Client: The target is peptide deformylase from Vogesella.

Target sequence: MPVRPIVSLADPCLRQPARPVGDIAAVLPLLADLADTLYASRNAVGLSAPQLGISLAVTVLDVSDNRDAPLVLINPQLLDSSGYDVNTEGCLSLPGVRGKVGRANRITLRAQGADGSWQQIKAADFLAVAIQHELDHLAGRVFIDHLPRWRQRWLYWRHPQWLRPR

Starting minibinder: MKKIKLIKVVRGKDGLFNILRSPKDKVSFAVYLNFKTKKPRFFAQNVYSAEFLASKENRKEILKIVYKEFEKELKK

The two are predicted to dock like this:
Amino acid sequence: MPVRPIVSLADPCLRQPARPVGDIAAVLPLLADLADTLYASRNAVGLSAPQLGISLAVTVLDVSDNRDAPLVLINPQLLDSSGYDVNTEGCLSLPGVRGKVGRANRITLRAQGADGSWQQIKAADFLAVAIQHELDHLAGRVFIDHLPRWRQRWLYWRHPQWLRPR
Amino acid sequence: MKKIKLIKVVRGKDGLFNILRSPKDKVSFAVYLNFKTKKPRFFAQNVYSAEFLASKENRKEILKIVYKEFEKELKK
Repeated sequence: MPVRPIVSLADPCLRQPARPVGDIAAVLPLLADLADTLYASRNAVGLSAPQLGISLAVTVLDVSDNRDAPLVLINPQLLDSSGYDVNTEGCLSLPGVRGKVGRANRITLRAQGADGSWQQIKAADFLAVAIQHELDHLAGRVFIDHLPRWRQRWLYWRHPQWLRPR
Repeated sequence: MKKIKLIKVVRGKDGLFNILRSPKDKVSFAVYLNFKTKKPRFFAQNVYSAEFLASKENRKEILKIVYKEFEKELKK
């Protein structure tokens, strides 16, 4: 399975809402590509299809030590969130950038799996944080959107190619 | 091991996706097998399935089911 190139924030896929998946069977090969690309990274715990330049609502995550069976979320929808944690985040599409982001530490969501069935998922702590990070990607948001405005301006000054076209 | 059954096989261009579920429990996952490498990739569909797949013994039993089906598909 080929490891796919990860796009930078310069790619418009990272700044637009991902399209819902209608035909689950058609995206199953994409799951394999996402998993292979995720596990080729040393530290990444999640990867969304927009990070491969594919505007579809598909993400895989693995917060386990074994890194051998990712959780699949297709067409995920956040239903509820509570609590609060601050964590240092990074992103494969913004190499070398890290920042502290506050997020809910308990969530409930719905998502389709590889069989197309909808399941309700409750997540806590780091898994909850990781899922919210990936949900941002599917909504055209990245973790630096949560940083103070002066920090965002400085990052765009350093990386003018990341500014949205138009 | 729980009564895990192969529910569906989806044939892709490069491999087979095997969908497996327990009839009673909400354990649900997929195993991908590439035609060339024959290397398995597991995909959990919920947290309970991820916990189930953390067990190497469970994986071993699941792979027996999946490789048997994979051999049948290669003969078509």

Consultant: Every structure and outcome here is a computational prediction, not a laboratory measurement.

Client: The first trial is p.Gln45Thr. Binder Gln45, in a loop, rests against target Gly113, Ala114 and Asp115. Does the swap leave predicted binding unaffected?

Consultant: Yes, essentially, so the starting design remains the baseline. Threonine keeps only the Gly113 contact, suggesting that glutamine's extra reach adds little here.

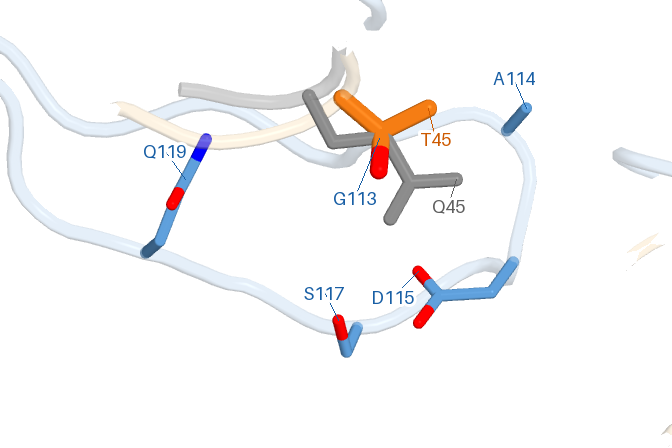
The p.Gln45Thr swap near target Gly113, Ala114 and Asp115, with the old side chain gray, the new one orange and target residues blue. Only one of the repeated predictions is pictured each time, with dashes for its possible hydrogen bonds; some don't hold up in repeat predictions, and the text doesn't count them.

Client: Binder Ala44, in strand 4, forms backbone hydrogen bonds with target Pro70 and Val72, while Arg59, in binder helix 2, makes a salt bridge with target Asp68. Does p.Ala44Trp/p.Arg59His enhance predicted binding?

Consultant: No, it reduces it. Tryptophan keeps the backbone bonds and touches target Ala69, but histidine makes no lasting contact. Binder Phe42 and Leu53 lose Ala69, and binder Asn46 loses its hydrogen bond to target Gln119. The large ring may crowd its neighbours, though neither swap is isolated.

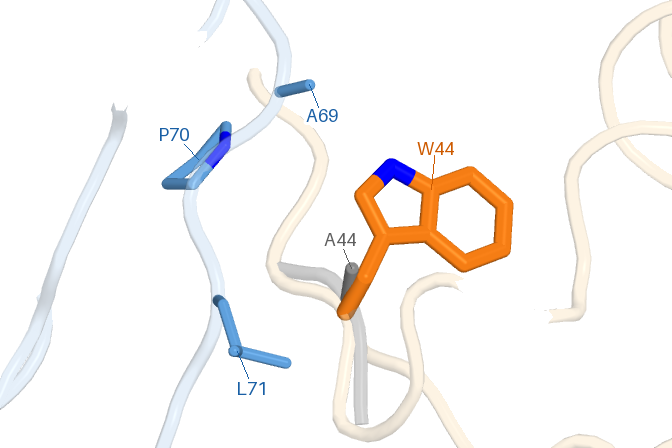
The p.Ala44Trp swap beside target Ala69, Pro70 and Leu71.

Client: Binder Phe42, also in strand 4, lies against target Ala69. Is the p.Phe42Leu version predicted to bind better than the baseline?

Consultant: No, they're on par. Leucine only grazes target Asp68, Ala69 and Pro70, while binder Gln45 trades contact with target Ala114 for a hydrogen bond to Asp115. The ring seems dispensable, but ties are not carried forward.

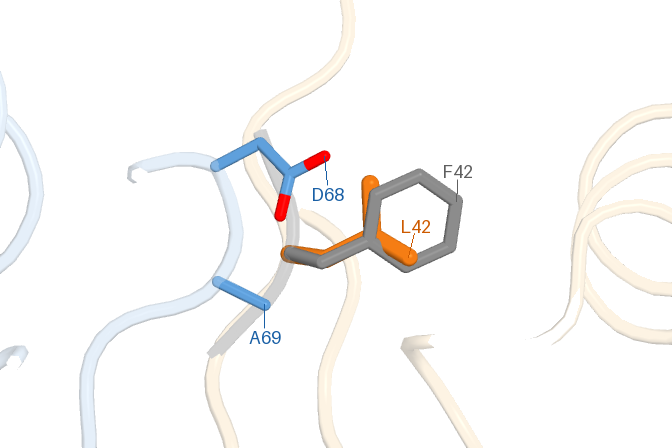
The p.Phe42Leu swap beside target Asp68 and Ala69.

Client: Is predicted binding better after p.Gln45Leu/p.Arg59Tyr, or not? The old residues meet the target's Gly113 to Asp115 loop and Asp68, respectively.

Consultant: It's predicted to be worse. Leucine touches target Val72 and Ala114, tyrosine finds no steady partner, and binder Phe42 and Leu53 leave target Ala69. Looser packing there may contribute, but either swap could be responsible.

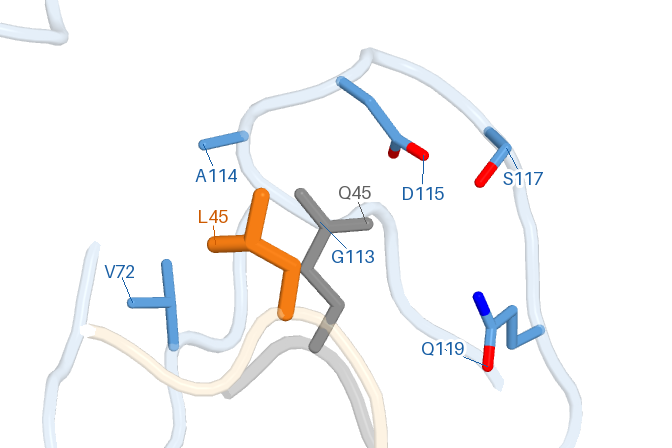
The p.Gln45Leu swap near target Val72, Ala114 and Asp115.

Client: In strand 4, binder Phe42 touches target Ala69, and binder Phe43 nestles among target Leu31, Ala35, Pro70 and Val72. Would p.Phe42Arg/p.Phe43Pro leave predicted binding unaffected?

Consultant: No, it is expected to drop sharply, and no reliable bound arrangement emerges. Proline removes the ring and a backbone NH, so it plausibly disrupts both packing and strand structure, although arginine may contribute.

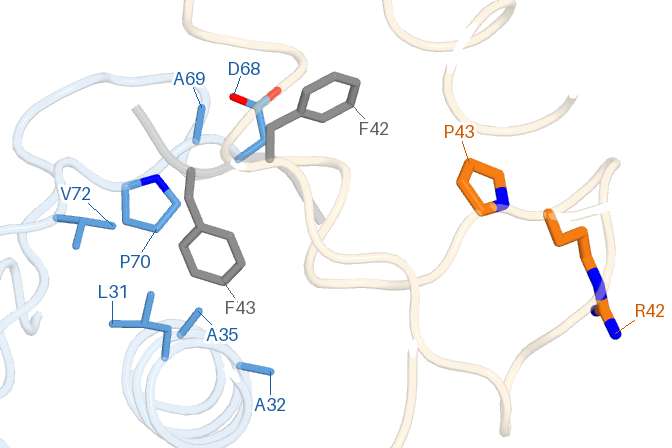
The p.Phe42Arg/p.Phe43Pro variant laid onto the baseline pose, near target Leu31, Ala35, Ala69, Pro70 and Val72.

Client: Binder Tyr32, in strand 3, touches target Met1 and Ala32, and binder Arg59 pairs with target Asp68. Does p.Tyr32Leu/p.Arg59Ser enhance modelled binding?

Consultant: No, it reduces it. Leucine hardly reaches Ala32, serine has no stable contact, and binder Phe42 loses target Ala69. Binder Gln45 shifts from target Ala114 toward Ser117 and Gln119. Leucine may be too small to replace the ring, but the two effects cannot be separated.

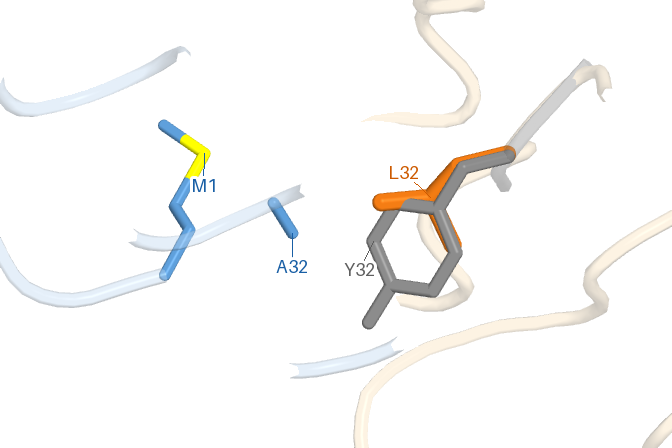
The p.Tyr32Leu swap beside target Met1 and Ala32.

Client: Binder Leu53, in helix 1, contacts target Ala69, next to the Asp68 held by binder Arg59. Is p.Leu53Val/p.Arg59Gln a better predicted binder than the baseline?

Consultant: No, they're on par. Both new residues merely brush those partners, and binder Phe42 loses Ala69. The salt bridge therefore looks expendable, and its loss alone probably doesn't explain the earlier declines.

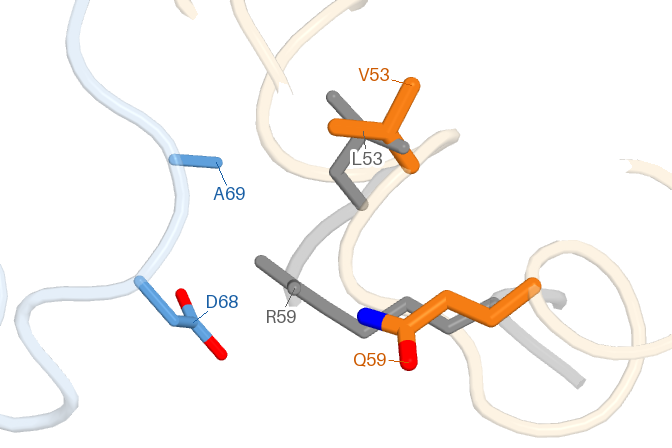
The p.Leu53Val/p.Arg59Gln swaps beside target Asp68 and Ala69.

Client: Binder Phe17, in strand 2, covers target Leu28 and Pro29, while binder Phe42 meets target Ala69. Is predicted binding better after p.Phe17Val/p.Phe42Ser, or not?

Consultant: It's predicted to be much worse. Valine loses hold of the target, serine only skims target Pro70, and binder Val10 loses Leu28. Valine is probably too short to cover that hydrophobic helix face, though serine may also cost something.

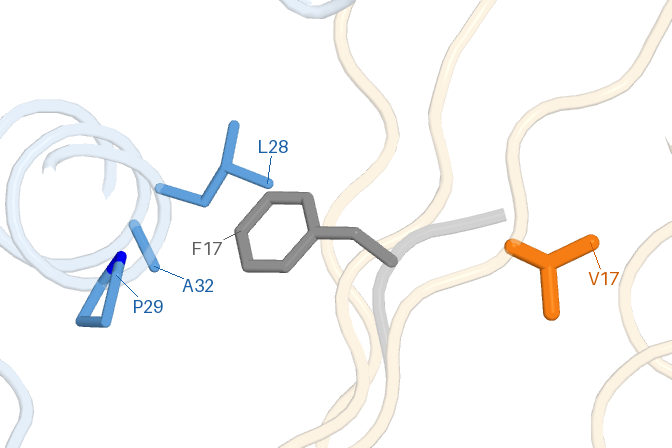
The p.Phe17Val swap near target Leu28, Pro29 and Ala32.

Client: Binder Phe43 sits among target Leu31, Ala35, Pro70 and Val72, and binder Ala44 pairs with the backbone of the latter two. Would p.Phe43Tyr/p.Ala44Gly leave predicted binding unaffected?

Consultant: No, it is expected to drop. Tyrosine hydrogen-bonds to Leu31's backbone but loses Pro70, while glycine keeps the pairing. Binder Asn46 gains target Ile121, but contacts with target Ala69 and Ala114 are lost nearby. Burying a hydroxyl, loosening the strand with glycine, or both could explain it.

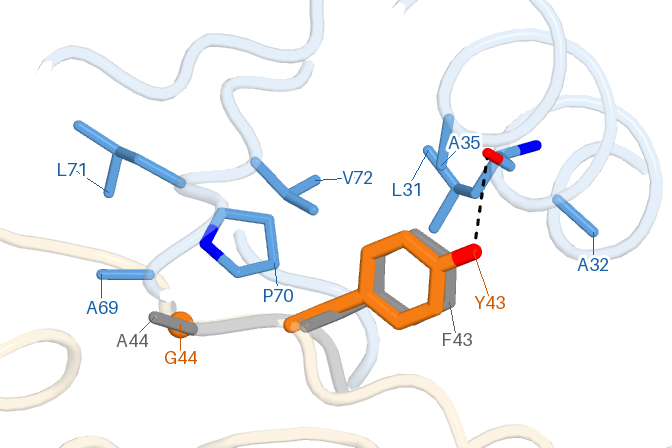
The p.Phe43Tyr/p.Ala44Gly swaps near target Leu31, Ala35, Pro70 and Val72.

Client: In binder strand 2, Leu16 has no steady target partner, and Ile19 leans on target Ala114 and Asp115. Does p.Leu16Ile/p.Ile19Leu enhance predicted binding?

Consultant: Yes, it does, and both swaps enter the baseline. Their own contacts are unchanged, but binder Gln45 exchanges its Ala114 contact for hydrogen bonds to target Asp115, Ser117 and Gln119. Either swap may help the binder settle against this region.

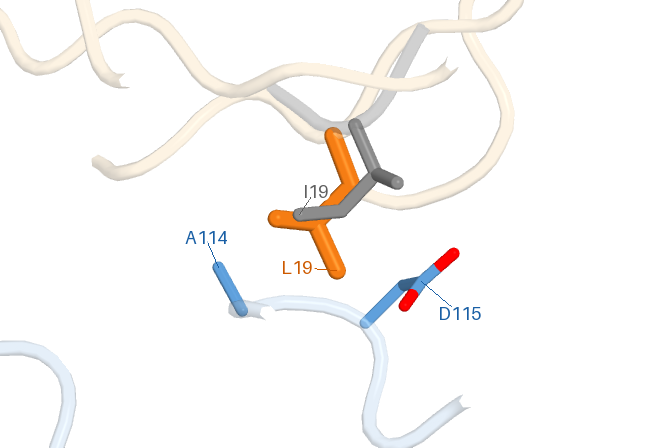
The p.Ile19Leu swap beside target Ala114 and Asp115.

Client: Binder Phe17 now touches target Leu28 and Ala32, and binder Leu19 touches target Ala114 and Asp115. Is p.Phe17Ile/p.Leu19His a better predicted binder than the baseline?

Consultant: No, a far poorer one. Isoleucine contacts Leu28 and Ala114, and both histidine and binder Lys8 hydrogen-bond to Asp115. However, binder Val10 loses Leu28, and binder Arg41 loses target Ala35 and Tyr39. The added polar bonds apparently cannot replace that helix packing.

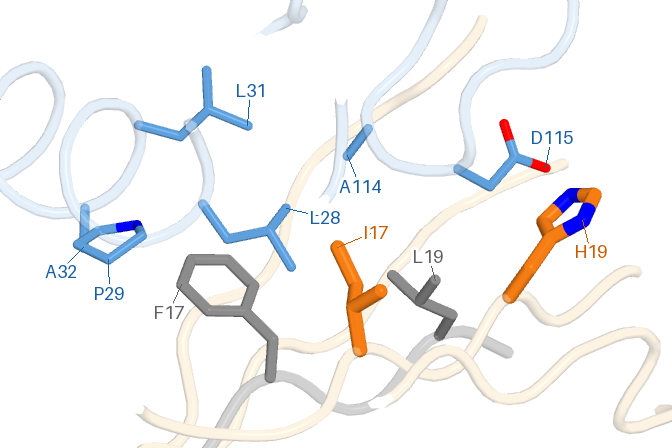
The p.Phe17Ile/p.Leu19His swaps near target Leu28, Ala32, Ala114 and Asp115.

Client: Is predicted binding better after p.Phe17Lys/p.Leu53Phe, or not? Binder Phe17 rests on target Leu28 and Ala32, and binder Leu53 on target Ala69.

Consultant: It's predicted to be far worse, with the placement too uncertain to read contacts. Burying lysine's charge against a hydrophobic patch is a likely cause, though extra bulk at binder position 53 may matter.

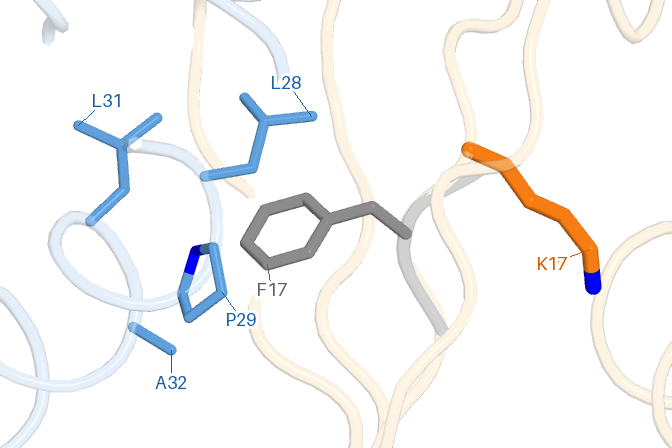
The p.Phe17Lys swap laid onto the baseline pose, near target Leu28, Pro29, Leu31 and Ala32.

Client: Binder Tyr32 now contacts just target Ala32. Would p.Tyr32Phe leave predicted binding unaffected?

Consultant: No, it is expected to rise, and the swap joins the baseline. Phenylalanine keeps that contact, while binder Gln45 loses its backbone hydrogen bond to target Gln119. The contacts don't explain the gain; perhaps a ring without a hydroxyl suits this nonpolar spot.

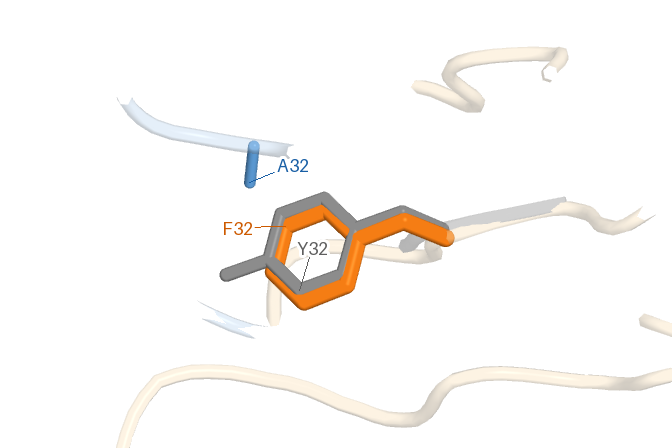
The p.Tyr32Phe swap beside target Ala32.

Client: Binder Val10, in strand 1, touches target Leu28, and binder Phe17 now covers target Leu28 and Pro29. Does p.Val10Met/p.Phe17Ile enhance modelled binding?

Consultant: No, it greatly reduces it. Methionine reaches target Ala25 as well as Leu28, while isoleucine retains only Leu28. A branched side chain may substitute poorly for the broad ring, though methionine's share is unknown.

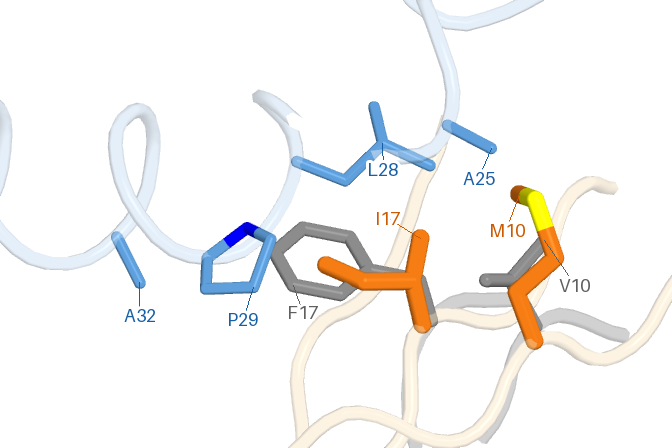
The p.Val10Met/p.Phe17Ile swaps near target Ala25, Leu28 and Pro29.

Client: With p.Phe17Glu, only that ring over target Leu28 and Pro29 changes. Is this version predicted to bind better than the baseline?

Consultant: No, far more poorly, and no dependable complex emerges. This isolates binder position 17. A carboxylate would probably have to shed water against the nonpolar surface with nothing to compensate.

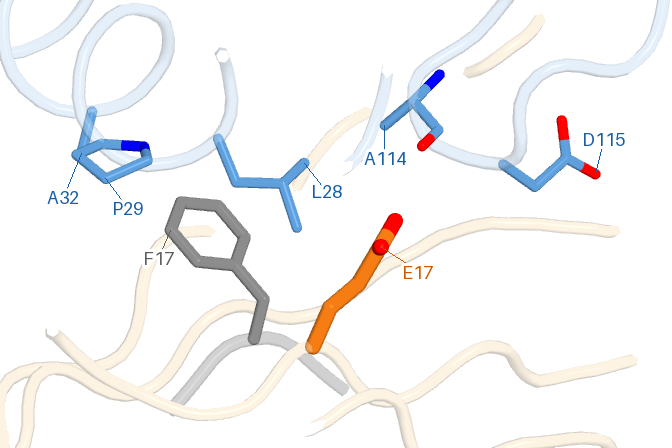
The p.Phe17Glu swap near target Leu28, Pro29 and Ala32.

Client: Binder Leu19 lies against target Ala114 and Asp115, and binder Phe42 against target Ala69. Is predicted binding better after p.Leu19Arg/p.Phe42Leu, or not?

Consultant: It's predicted to be much worse, with no trustworthy docking position. Since p.Phe42Leu alone is neutral in the starting design, arginine is the likelier cause. Despite nearby Asp115, the site seems to prefer compact hydrophobic packing.

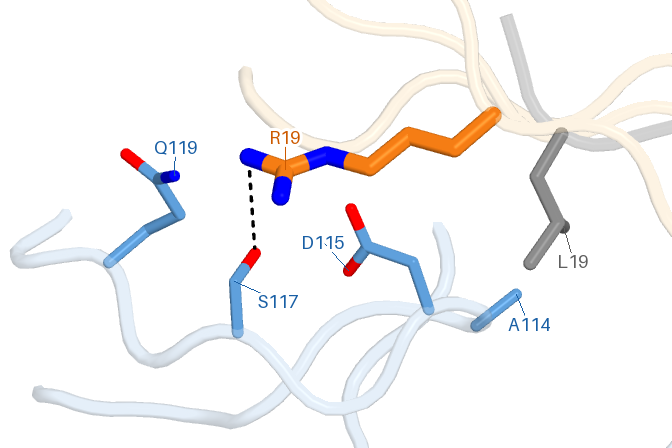
The p.Leu19Arg swap near target Ala114, Asp115, Ser117 and Gln119.

Client: Binder Gln45 now touches target Gly113 and Gln119 and hydrogen-bonds to target Asp115 and Ser117. Would p.Gln45Asp leave predicted binding unaffected?

Consultant: Yes, essentially, so glutamine stays. Aspartate keeps the packing and hydrogen-bonds to target Ala114's backbone, but sits near the like charge of Asp115. Gains and losses may cancel.

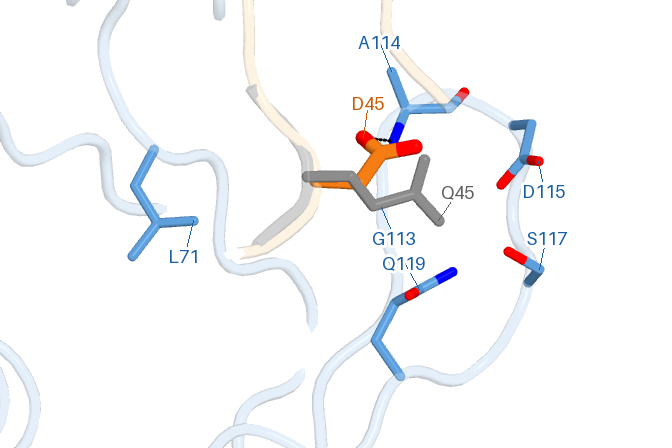
The p.Gln45Asp swap near target Gly113, Ala114, Asp115 and Gln119.

Client: Binder Asp14, in a loop, has no lasting target contact, and binder Val47, in helix 1, just grazes target Leu127. Does p.Asp14Arg/p.Val47Leu enhance predicted binding?

Consultant: Yes, it does, and both swaps are kept. Arginine forms salt bridges with target Asp33 and Asp36 and lies against target Met1 and Pro2, while leucine settles onto Leu127. Binder Phe17 trades target Pro29 for Leu31 and Ala32, and binder Gln45 trades its bond to target Ser117 for one to Ala114's backbone. Complementary charge and longer hydrophobic reach may both help, but neither is isolated.

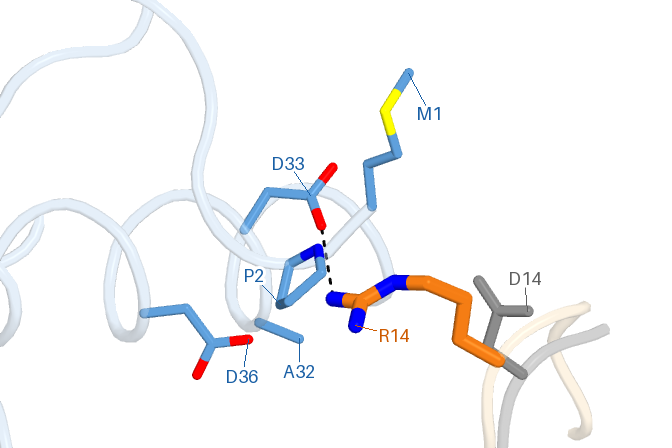
The p.Asp14Arg swap near target Met1, Pro2, Asp33 and Asp36.

Client: Which design comes out best overall?

Consultant: The one carrying p.Asp14Arg/p.Leu16Ile/p.Ile19Leu/p.Tyr32Phe/p.Val47Leu, which is predicted to bind far better than the start, with a confidently modelled interface.

Its sequence: MKKIKLIKVVRGKRGIFNLLRSPKDKVSFAVFLNFKTKKPRFFAQNLYSAEFLASKENRKEILKIVYKEFEKELKK

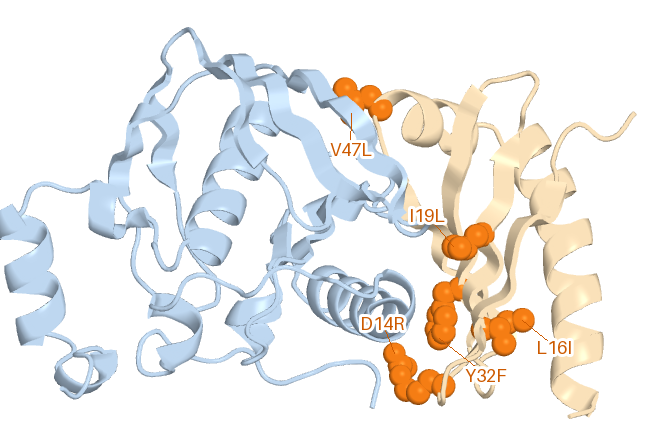
The whole final complex, with the target pale blue, the binder pale orange and side chains that differ from the start as orange spheres.

Client: What does this target want from a binder?

Consultant: The predictions favor a hydrophobic centre over the target helix bearing Leu28, Leu31, Ala32 and Ala35. The binder supplies phenylalanines at 17, 32 and 43, supported by Val10. Beside them, binder Ala44 pairs with the backbone of target Pro70 and Val72, and binder leucines at 19 and 47 meet the target's Ala114 loop and Leu127. Binder arginines at 14 and 41 complement the acidic patch of target Asp33 and Asp36.

Binder positions 42, 45, 53 and 59 tolerate some swaps without predicted gain. The clearest thing to avoid is replacing binder Phe17, especially with a charge. Paired swaps also argue, less directly, against histidine or arginine at binder position 19, losing the ring at 32, proline or tyrosine at 43, and tryptophan or glycine at 44. Overall, the predictions favor preserving the hydrophobic packing and adding complementary charge at its edge.